Target, a DUF3224 domain-containing protein from Actinomycetes: MTSTTGTFTVAEFNPQPYSAQVETGLPNGYVLMRKEFSGAISGTAYTQFVFAFDEQRGGTYVAMESFTGSIDGLEGTCNIAHSATATGGDRSHELVIIVPGSGTGALAGISGTGSIVIDTDGTHHLNLDYNIAS

Starting design, a 93-residue minibinder: GVEKYVDRVMELNGDSDPLLREAAVKVFEVLRDEHGVDVEKVAGDIYYVVKTLFMMSRLFPDEMDSEFSPDKGGVDEFVDTATKAALNYLKQR

Predicted structure:
Amino acid sequence: MTSTTGTFTVAEFNPQPYSAQVETGLPNGYVLMRKEFSGAISGTAYTQFVFAFDEQRGGTYVAMESFTGSIDGLEGTCNIAHSATATGGDRSHELVIIVPGSGTGALAGISGTGSIVIDTDGTHHLNLDYNIAS
Amino acid sequence: GVEKYVDRVMELNGDSDPLLREAAVKVFEVLRDEHGVDVEKVAGDIYYVVKTLFMMSRLFPDEMDSEFSPDKGGVDEFVDTATKAALNYLKQR
Repeated sequence: MTSTTGTFTVAEFNPQPYSAQVETGLPNGYVLMRKEFSGAISGTAYTQFVFAFDEQRGGTYVAMESFTGSIDGLEGTCNIAHSATATGGDRSHELVIIVPGSGTGALAGISGTGSIVIDTDGTHHLNLDYNIAS
Repeated sequence: GVEKYVDRVMELNGDSDPLLREAAVKVFEVLRDEHGVDVEKVAGDIYYVVKTLFMMSRLFPDEMDSEFSPDKGGVDEFVDTATKAALNYLKQR
């Protein structure tokens, strides 16, 4: 188990045309994002982000990211899945997973978990706890 | 002005937040004045983009850069980001 961190910015944020087949009690949507990472995690991620939430009631998002770059100097690609629920200012059901089987190159065999947090200075971090299987 | 288009789409969506309204009006103005967008024709599309970014900045600030939050005085950065996103959205239609 190795712990590492990177900072990121959201370089592209592009809501997509989306029509839900079923109208629910919350607005739904689909967003494509591009994130740029720096630090021990460095590179680019492209994010598919689906949601059901509104500002007043909160709700949930689920995201699948495709990362290309370096983690602790190990160069390759992998998928990172994450989600969270927000209700009344609280967050719950938080998930960050490195998708097993998704790694390529020096990241082949990577798996793990993580978190997305904001530092006291406002900087966004992706934290990962990972293993590389032989 | 563009306020009537913003007020209409906000009413249709059941929204009343004055900060969301302020941000949407500014995005509509930039799109009309600087990019020649027919904001009446595509008001719903623009609003979807603005509201999505606004909700993200409030509900999931850890997924966004903090300077994009209108609540923290980042209205200009928000408008810049939402305008770019709206233009990209309109190209895809």

The site lay mostly on the target's β-strands. Binder helix 3 rested on target F13, P15, F49, F51 and F53, and helix 4 met target N14 to P17. The binder loop following helix 3 reached target Y61, R91, I116, I118 and H124. All structures and binding outcomes here were computed by a model, not measured. Each step mutated the best design so far, the incumbent, and was compared with it.

## Step 1: S66T

Binder S66, in the loop, had no stable contact with the target. What S66T did to predicted binding was leave it essentially as it was, and the starting design remained the incumbent. Threonine only grazed target I118, G122 and H124, probably too lightly for its extra methyl to matter.

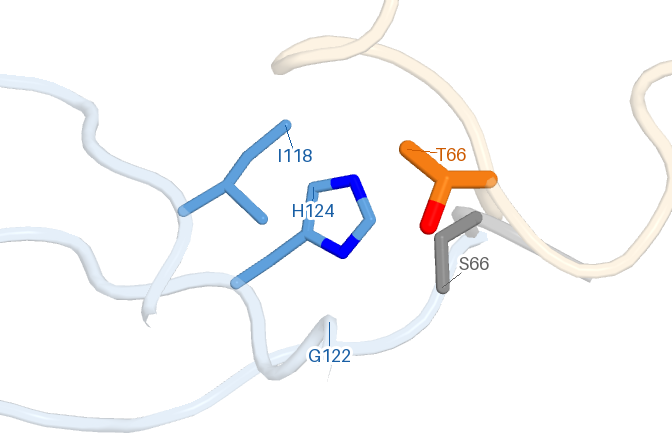
S66T near target I118, G122 and H124, with the old side chain gray, the new one orange and target residues blue. Only one of the repeated predictions is pictured each time, with dashes for its possible hydrogen bonds; the discussion ignores those that don't recur across predictions.

## Step 2: D62Q and T81M

Binder D62, in the loop, formed a salt bridge with target R91 and lay against I116 and I118. Binder T81, in helix 4, had no lasting contact. Introduced together, D62Q and T81M were a large predicted improvement for binding, and the variant became the incumbent.

Q62 packed against target R91, V117 and I118, and its backbone hydrogen-bonded to H124. M81 reached target F13. Binder E63 switched its salt bridge from target K35 to R91, and binder S66 gained a backbone hydrogen bond to target H124. A flexible nonpolar side chain covering an aromatic ring could explain the gain, as could a better-seated loop; neither mutation was tested alone.

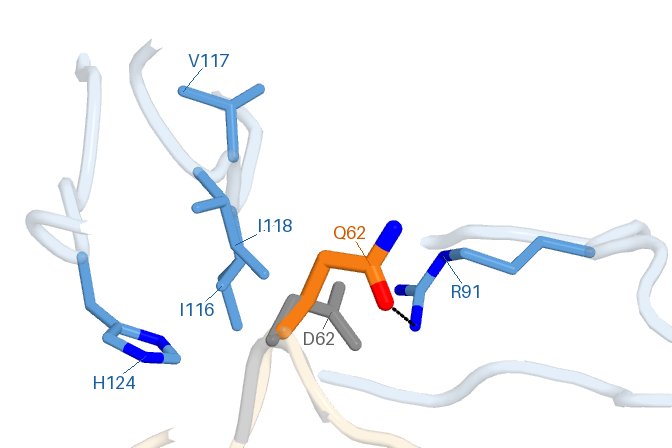
D62Q beside target R91, I116, V117, I118 and H124.

## Step 3: A85S

Binder A85, in helix 4, only brushed target F13, N14 and P15. In summary, A85S was a neutral change for predicted binding and was not kept. Serine hydrogen-bonded to the backbone of target F13, and binder N88 gained packing against target N14. The new bond may only have repaid the cost of taking a hydroxyl out of water.

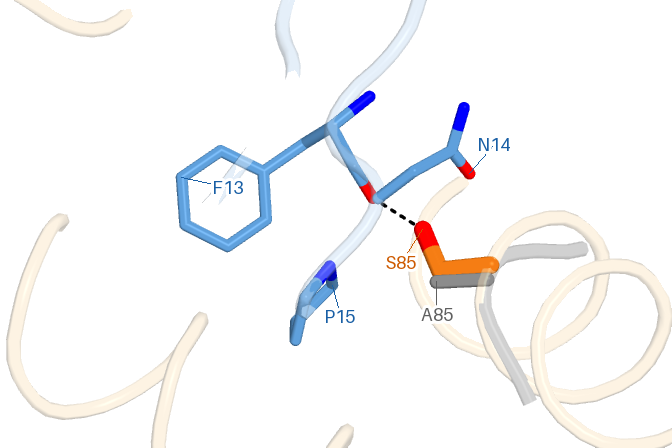
A85S beside target F13, N14 and P15.

## Step 4: Q62F and R93P

Binder Q62 lay against target R91, V117 and I118, and the binder's terminal R93 against target P17. With Q62F and R93P introduced, the predicted verdict for binding was no real change, so the incumbent stood.

F62 kept the glutamine's contacts, including the backbone bond to target H124, and added I116. P93 lost touch with the target, and binder M56 left target F53. Either these differences mattered little or they offset one another.

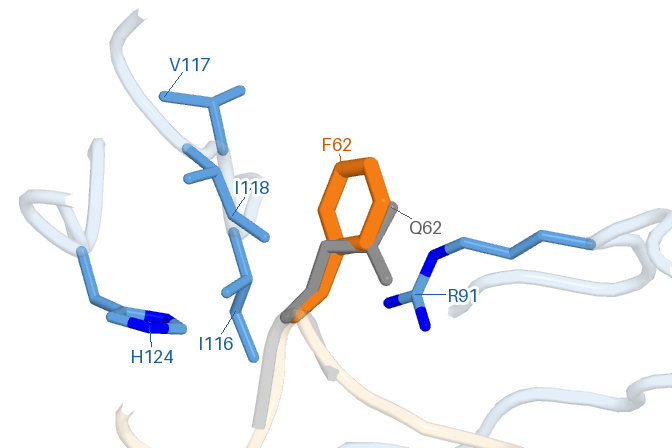
Q62F beside target R91, I116, V117, I118 and H124.

## Step 5: F60G and P61K

At the start of the loop, binder F60 nestled among target F53, Y61, A84, T85 and A86, while the backbone of binder P61 hydrogen-bonded to target H124. What the F60G/P61K variant did to predicted binding, relative to the incumbent, was reduce it sharply. It was discarded.

Neither new residue held a contact, and binder M55 and M56 both came away from target F53. Glycine probably left the ring's space empty, and losing proline may have loosened the loop, though their shares could not be separated.

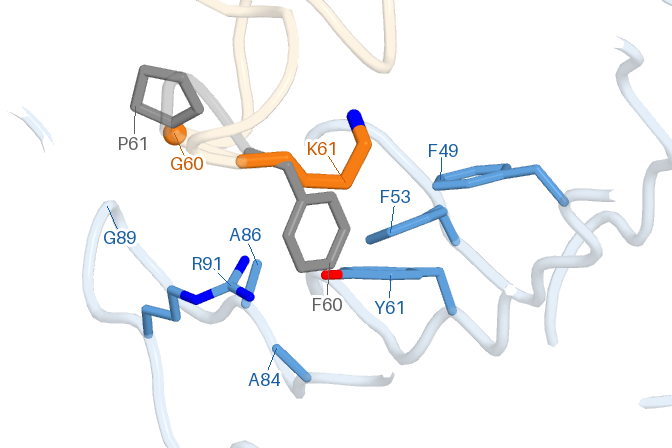
F60G and P61K, with target residues including F53, Y61, A84, A86 and R91.

## Step 6: T52V and Q62D

Binder T52, in helix 3, rested on target F13, P15 and F51; binder Q62 still met target R91, V117 and I118. What T52V with Q62D did to modelled binding was leave it about level, and neither was kept.

Valine, similar in shape to threonine, touched the same three residues. D62 recovered its salt bridge with target R91 but sat near the like-charged target E94. Restoring aspartate at no evident cost hinted that T81M had mattered more in step 2, although T52V could have masked a loss.

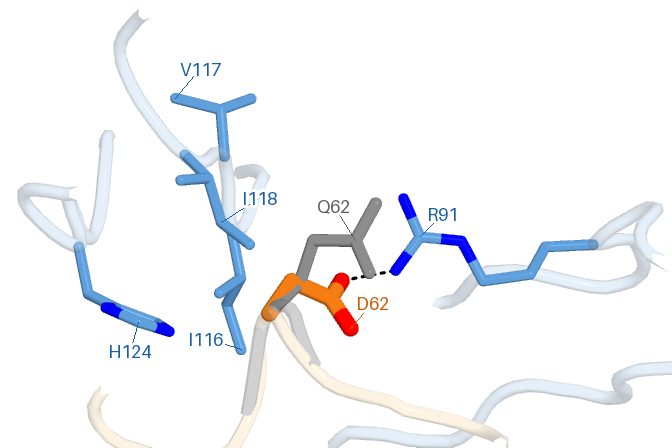
Q62D beside target R91, I116, V117, I118 and H124.

## Step 7: F54N and D65W

Binder F54, in helix 3, leaned on target E55. Binder D65, in the loop, touched target T9 and hydrogen-bonded to the backbone of V10. Introduced into this binder, F54N and D65W were a neutral change for predicted binding, and the incumbent stayed.

N54 scarcely reached target E55, while W65 kept the T9 contact without the hydrogen bond. Tolerance of such different side chains suggested that both positions were peripheral.

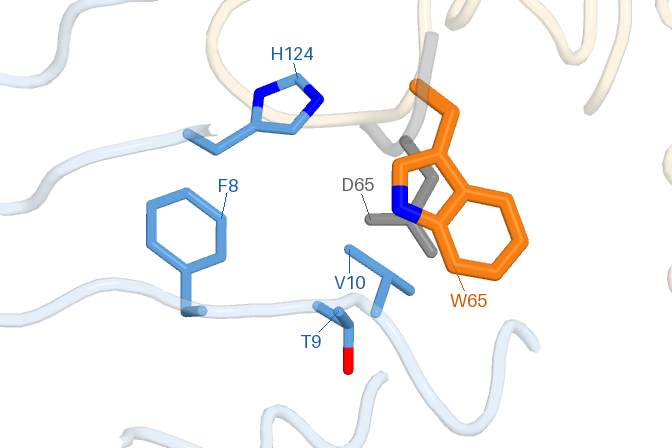
D65W beside target F8, T9, V10 and H124.

## Step 8: F60V

This mutation addressed binder F60 alone, whose ring contacted target F53, Y61 and A84 to A86. In summary, F60V was a predicted setback and was dropped.

Valine reached only target Y61. Binder L59 lost target A86, Q62 lost its backbone bond to target H124, and E63 traded target R91 for K35. With step 5, this suggested that the position needed enough nonpolar bulk to fill the space and hold the neighbouring loop in place.

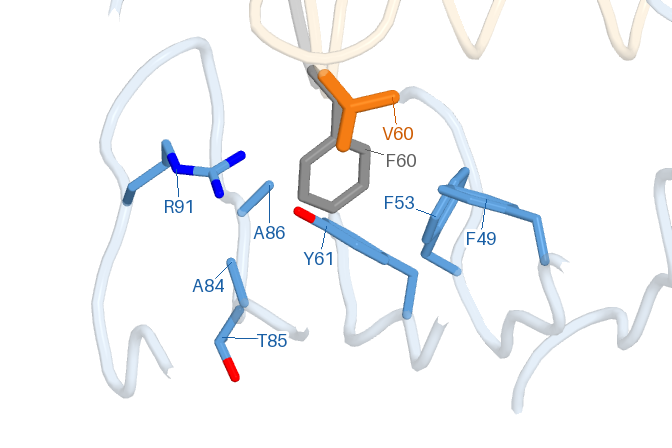
F60V, with target residues including F53, Y61, A84, T85 and A86.

## Step 9: E63R

Binder E63, in the loop, packed against and hydrogen-bonded to target Y61, and formed a salt bridge with target R91. With E63R introduced, the predicted verdict for binding was severe impairment, and the incumbent was retained.

Arginine kept the Y61 interactions, touched target I116 and found a salt bridge with target E94. However, binder Q62 lost target R91 and V117, and binder S66 lost its bond to target H124. A positive charge near target R91 and K35 probably unsettled the loop by more than the new ion pair could repay.

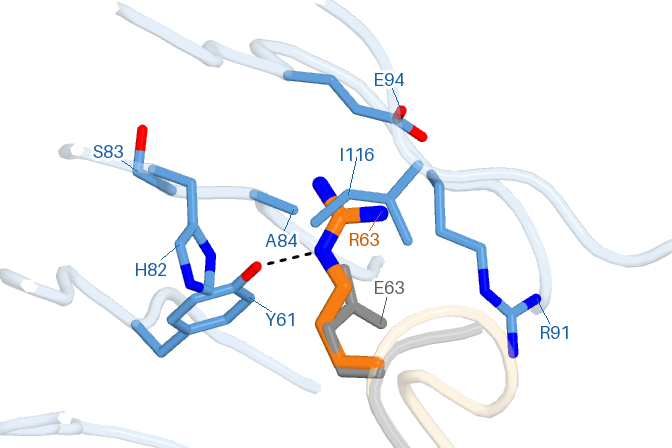
E63R, with target residues including Y61, H82, R91, E94 and I116.

## Step 10: M55V and K72E

Binder M55, in helix 3, lay across target F53, D54 and E55; binder K72, in the loop, made no persistent contact. What the M55V/K72E variant did to predicted binding, relative to the incumbent, was improve it, and both mutations were carried forward.

V55 touched the same three residues, and E72 stayed off the target. Binder N88 gained packing on target N14, while binder Y48 lost its hydrogen bond to the backbone of target Q16. These contacts did not clearly explain the gain or assign it to either mutation.

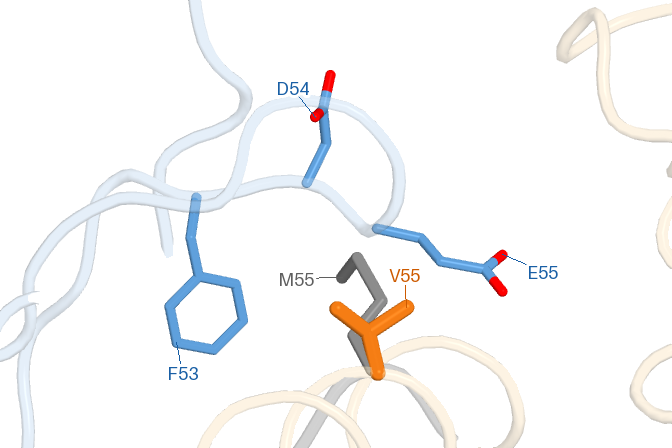
M55V beside target F53, D54 and E55.

## Step 11: Y48F

Binder Y48, in helix 3, now rested against target P15. What Y48F did to predicted binding was leave it much the same, so tyrosine stayed. Phenylalanine only skimmed target P15 and Q16. With the hydrogen bond to Q16 already gone, there was probably little to lose by removing the hydroxyl.

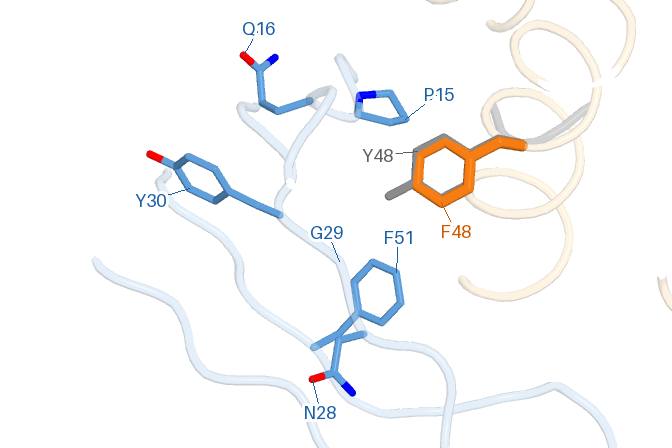
Y48F, with target residues including P15, Q16 and F51.

## Step 12: Y89I and R93K

Binder Y89, in helix 4, covered target P15, Q16 and P17, and binder R93 just grazed target P17. Introduced together, Y89I and R93K were a setback for predicted binding and were not adopted.

I89 kept target Q16 and P17 but lost P15, and K93 had no stable contact. Binder E63 also shifted from target R91 to K35. Aromatic rings pack well against proline, and position 93 had tolerated replacement in step 4, so losing tyrosine was the likelier cause, though it was not isolated.

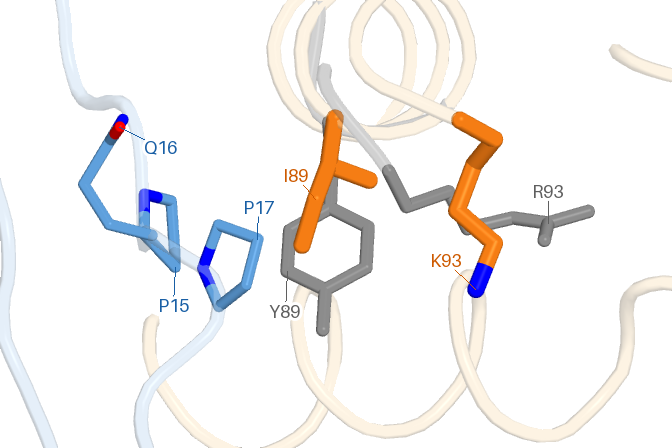
Y89I and R93K near target P15, Q16 and P17.

## Step 13: F68M

Binder F68, in the loop, made only glancing contact with target V10. In summary, F68M was neutral for computed binding, and the incumbent held. Methionine had no regular target contact, suggesting that the ring's light touch had contributed little.

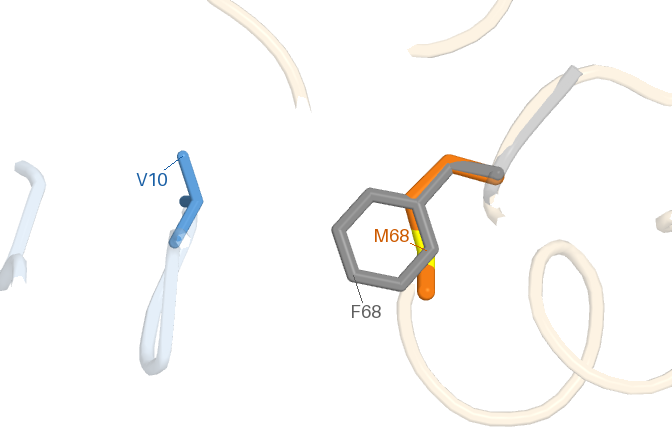
F68M near target V10.

## Step 14: L53Y and Y89H

Binder L53, in helix 3, sat against target F13, and binder Y89 spanned target P15 to P17. With L53Y and Y89H introduced, the predicted verdict for binding was a large impairment, and both were discarded.

Y53 still touched target F13. H89 hydrogen-bonded to the backbone of target P15 but gave up the tyrosine's packing. Binder M81, N88 and M64 lost their packing on target F13, N14 and V10, respectively. The larger Y53 may have crowded out M81, or the smaller, more polar H89 may have loosened helix 4's hold.

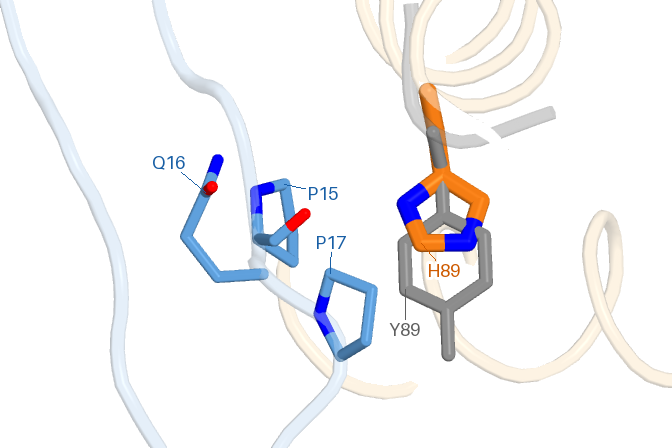
Y89H beside target P15, Q16 and P17.

## Step 15: S57N

Binder S57, in helix 3, had no sustained contact with the target. What the S57N variant did to predicted binding, relative to the incumbent, was improve it, and it became the new incumbent.

Asparagine did not engage the target either. Binder D65 replaced M64 in packing against target V10, binder S66 gained a hydrogen bond to target H124, and binder V55 lost target D54. The effect was presumably indirect, perhaps through the way the helix led into the loop.

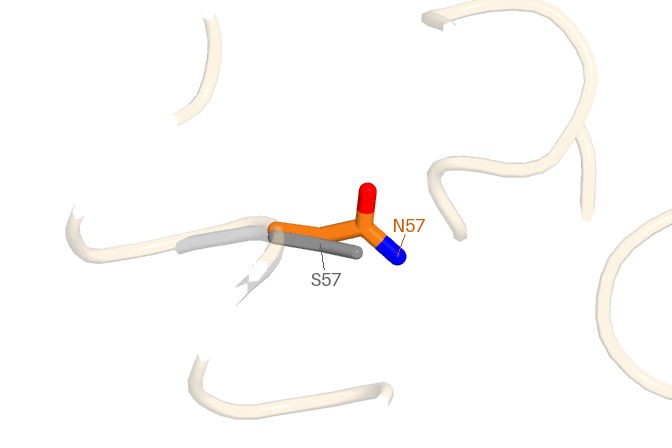
S57N, with no target residue close enough to be drawn.

## Step 16: K41E and V42A

Binder K41 and V42, both in helix 3, lay clear of the target. What K41E with V42A did to expected binding was leave it roughly unchanged, and the incumbent stood. Neither replacement made contact, consistent with this part of the helix lying outside the interface.

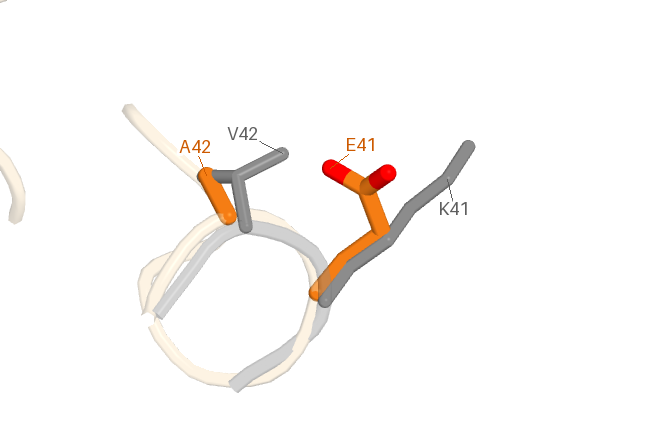
K41E and V42A, with no target residue close enough to be drawn.

## The resulting design

The best design overall came from step 15 and carried M55V, S57N, D62Q, K72E and T81M. Its predicted binding was far better than the starting design's, and its interface was modelled with confidence.

Final sequence: GVEKYVDRVMELNGDSDPLLREAAVKVFEVLRDEHGVDVEKVAGDIYYVVKTLFVMNRLFPQEMDSEFSPDEGGVDEFVDMATKAALNYLKQR

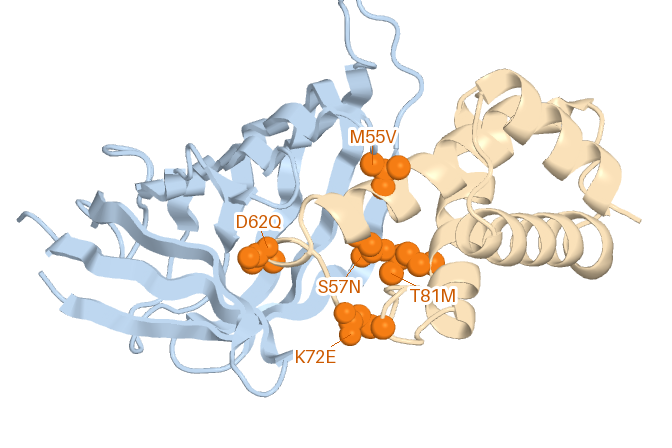
The whole final complex, with the target pale blue, the binder pale orange and side chains that differ from the start as orange spheres.

The predictions favored broad nonpolar coverage of target F13, P15 and F53, supplied by binder V49, T52, L53, V55, M56, L59, M64 and M81. They most clearly favored two loop side chains: a large ring at binder position 60, between target F53, Y61 and A84 to A86, and an acid at 63, beside target Y61 and R91. Tyrosine at binder 89, over target P15 to P17, also appeared preferable, though it was only changed in pairs. Binder 61, 62, 64 and 66 held target H124 through backbone hydrogen bonds, which may explain why position 62 accepted acidic, amide and aromatic side chains. Asparagine at binder 57 was favored despite making no contact.

The predictions argued against shrinking binder F60, placing a positive charge at 63, or giving up the packing of Y89. They offered no sign that a new hydrogen bond or salt bridge would make up for lost packing or a disturbed loop.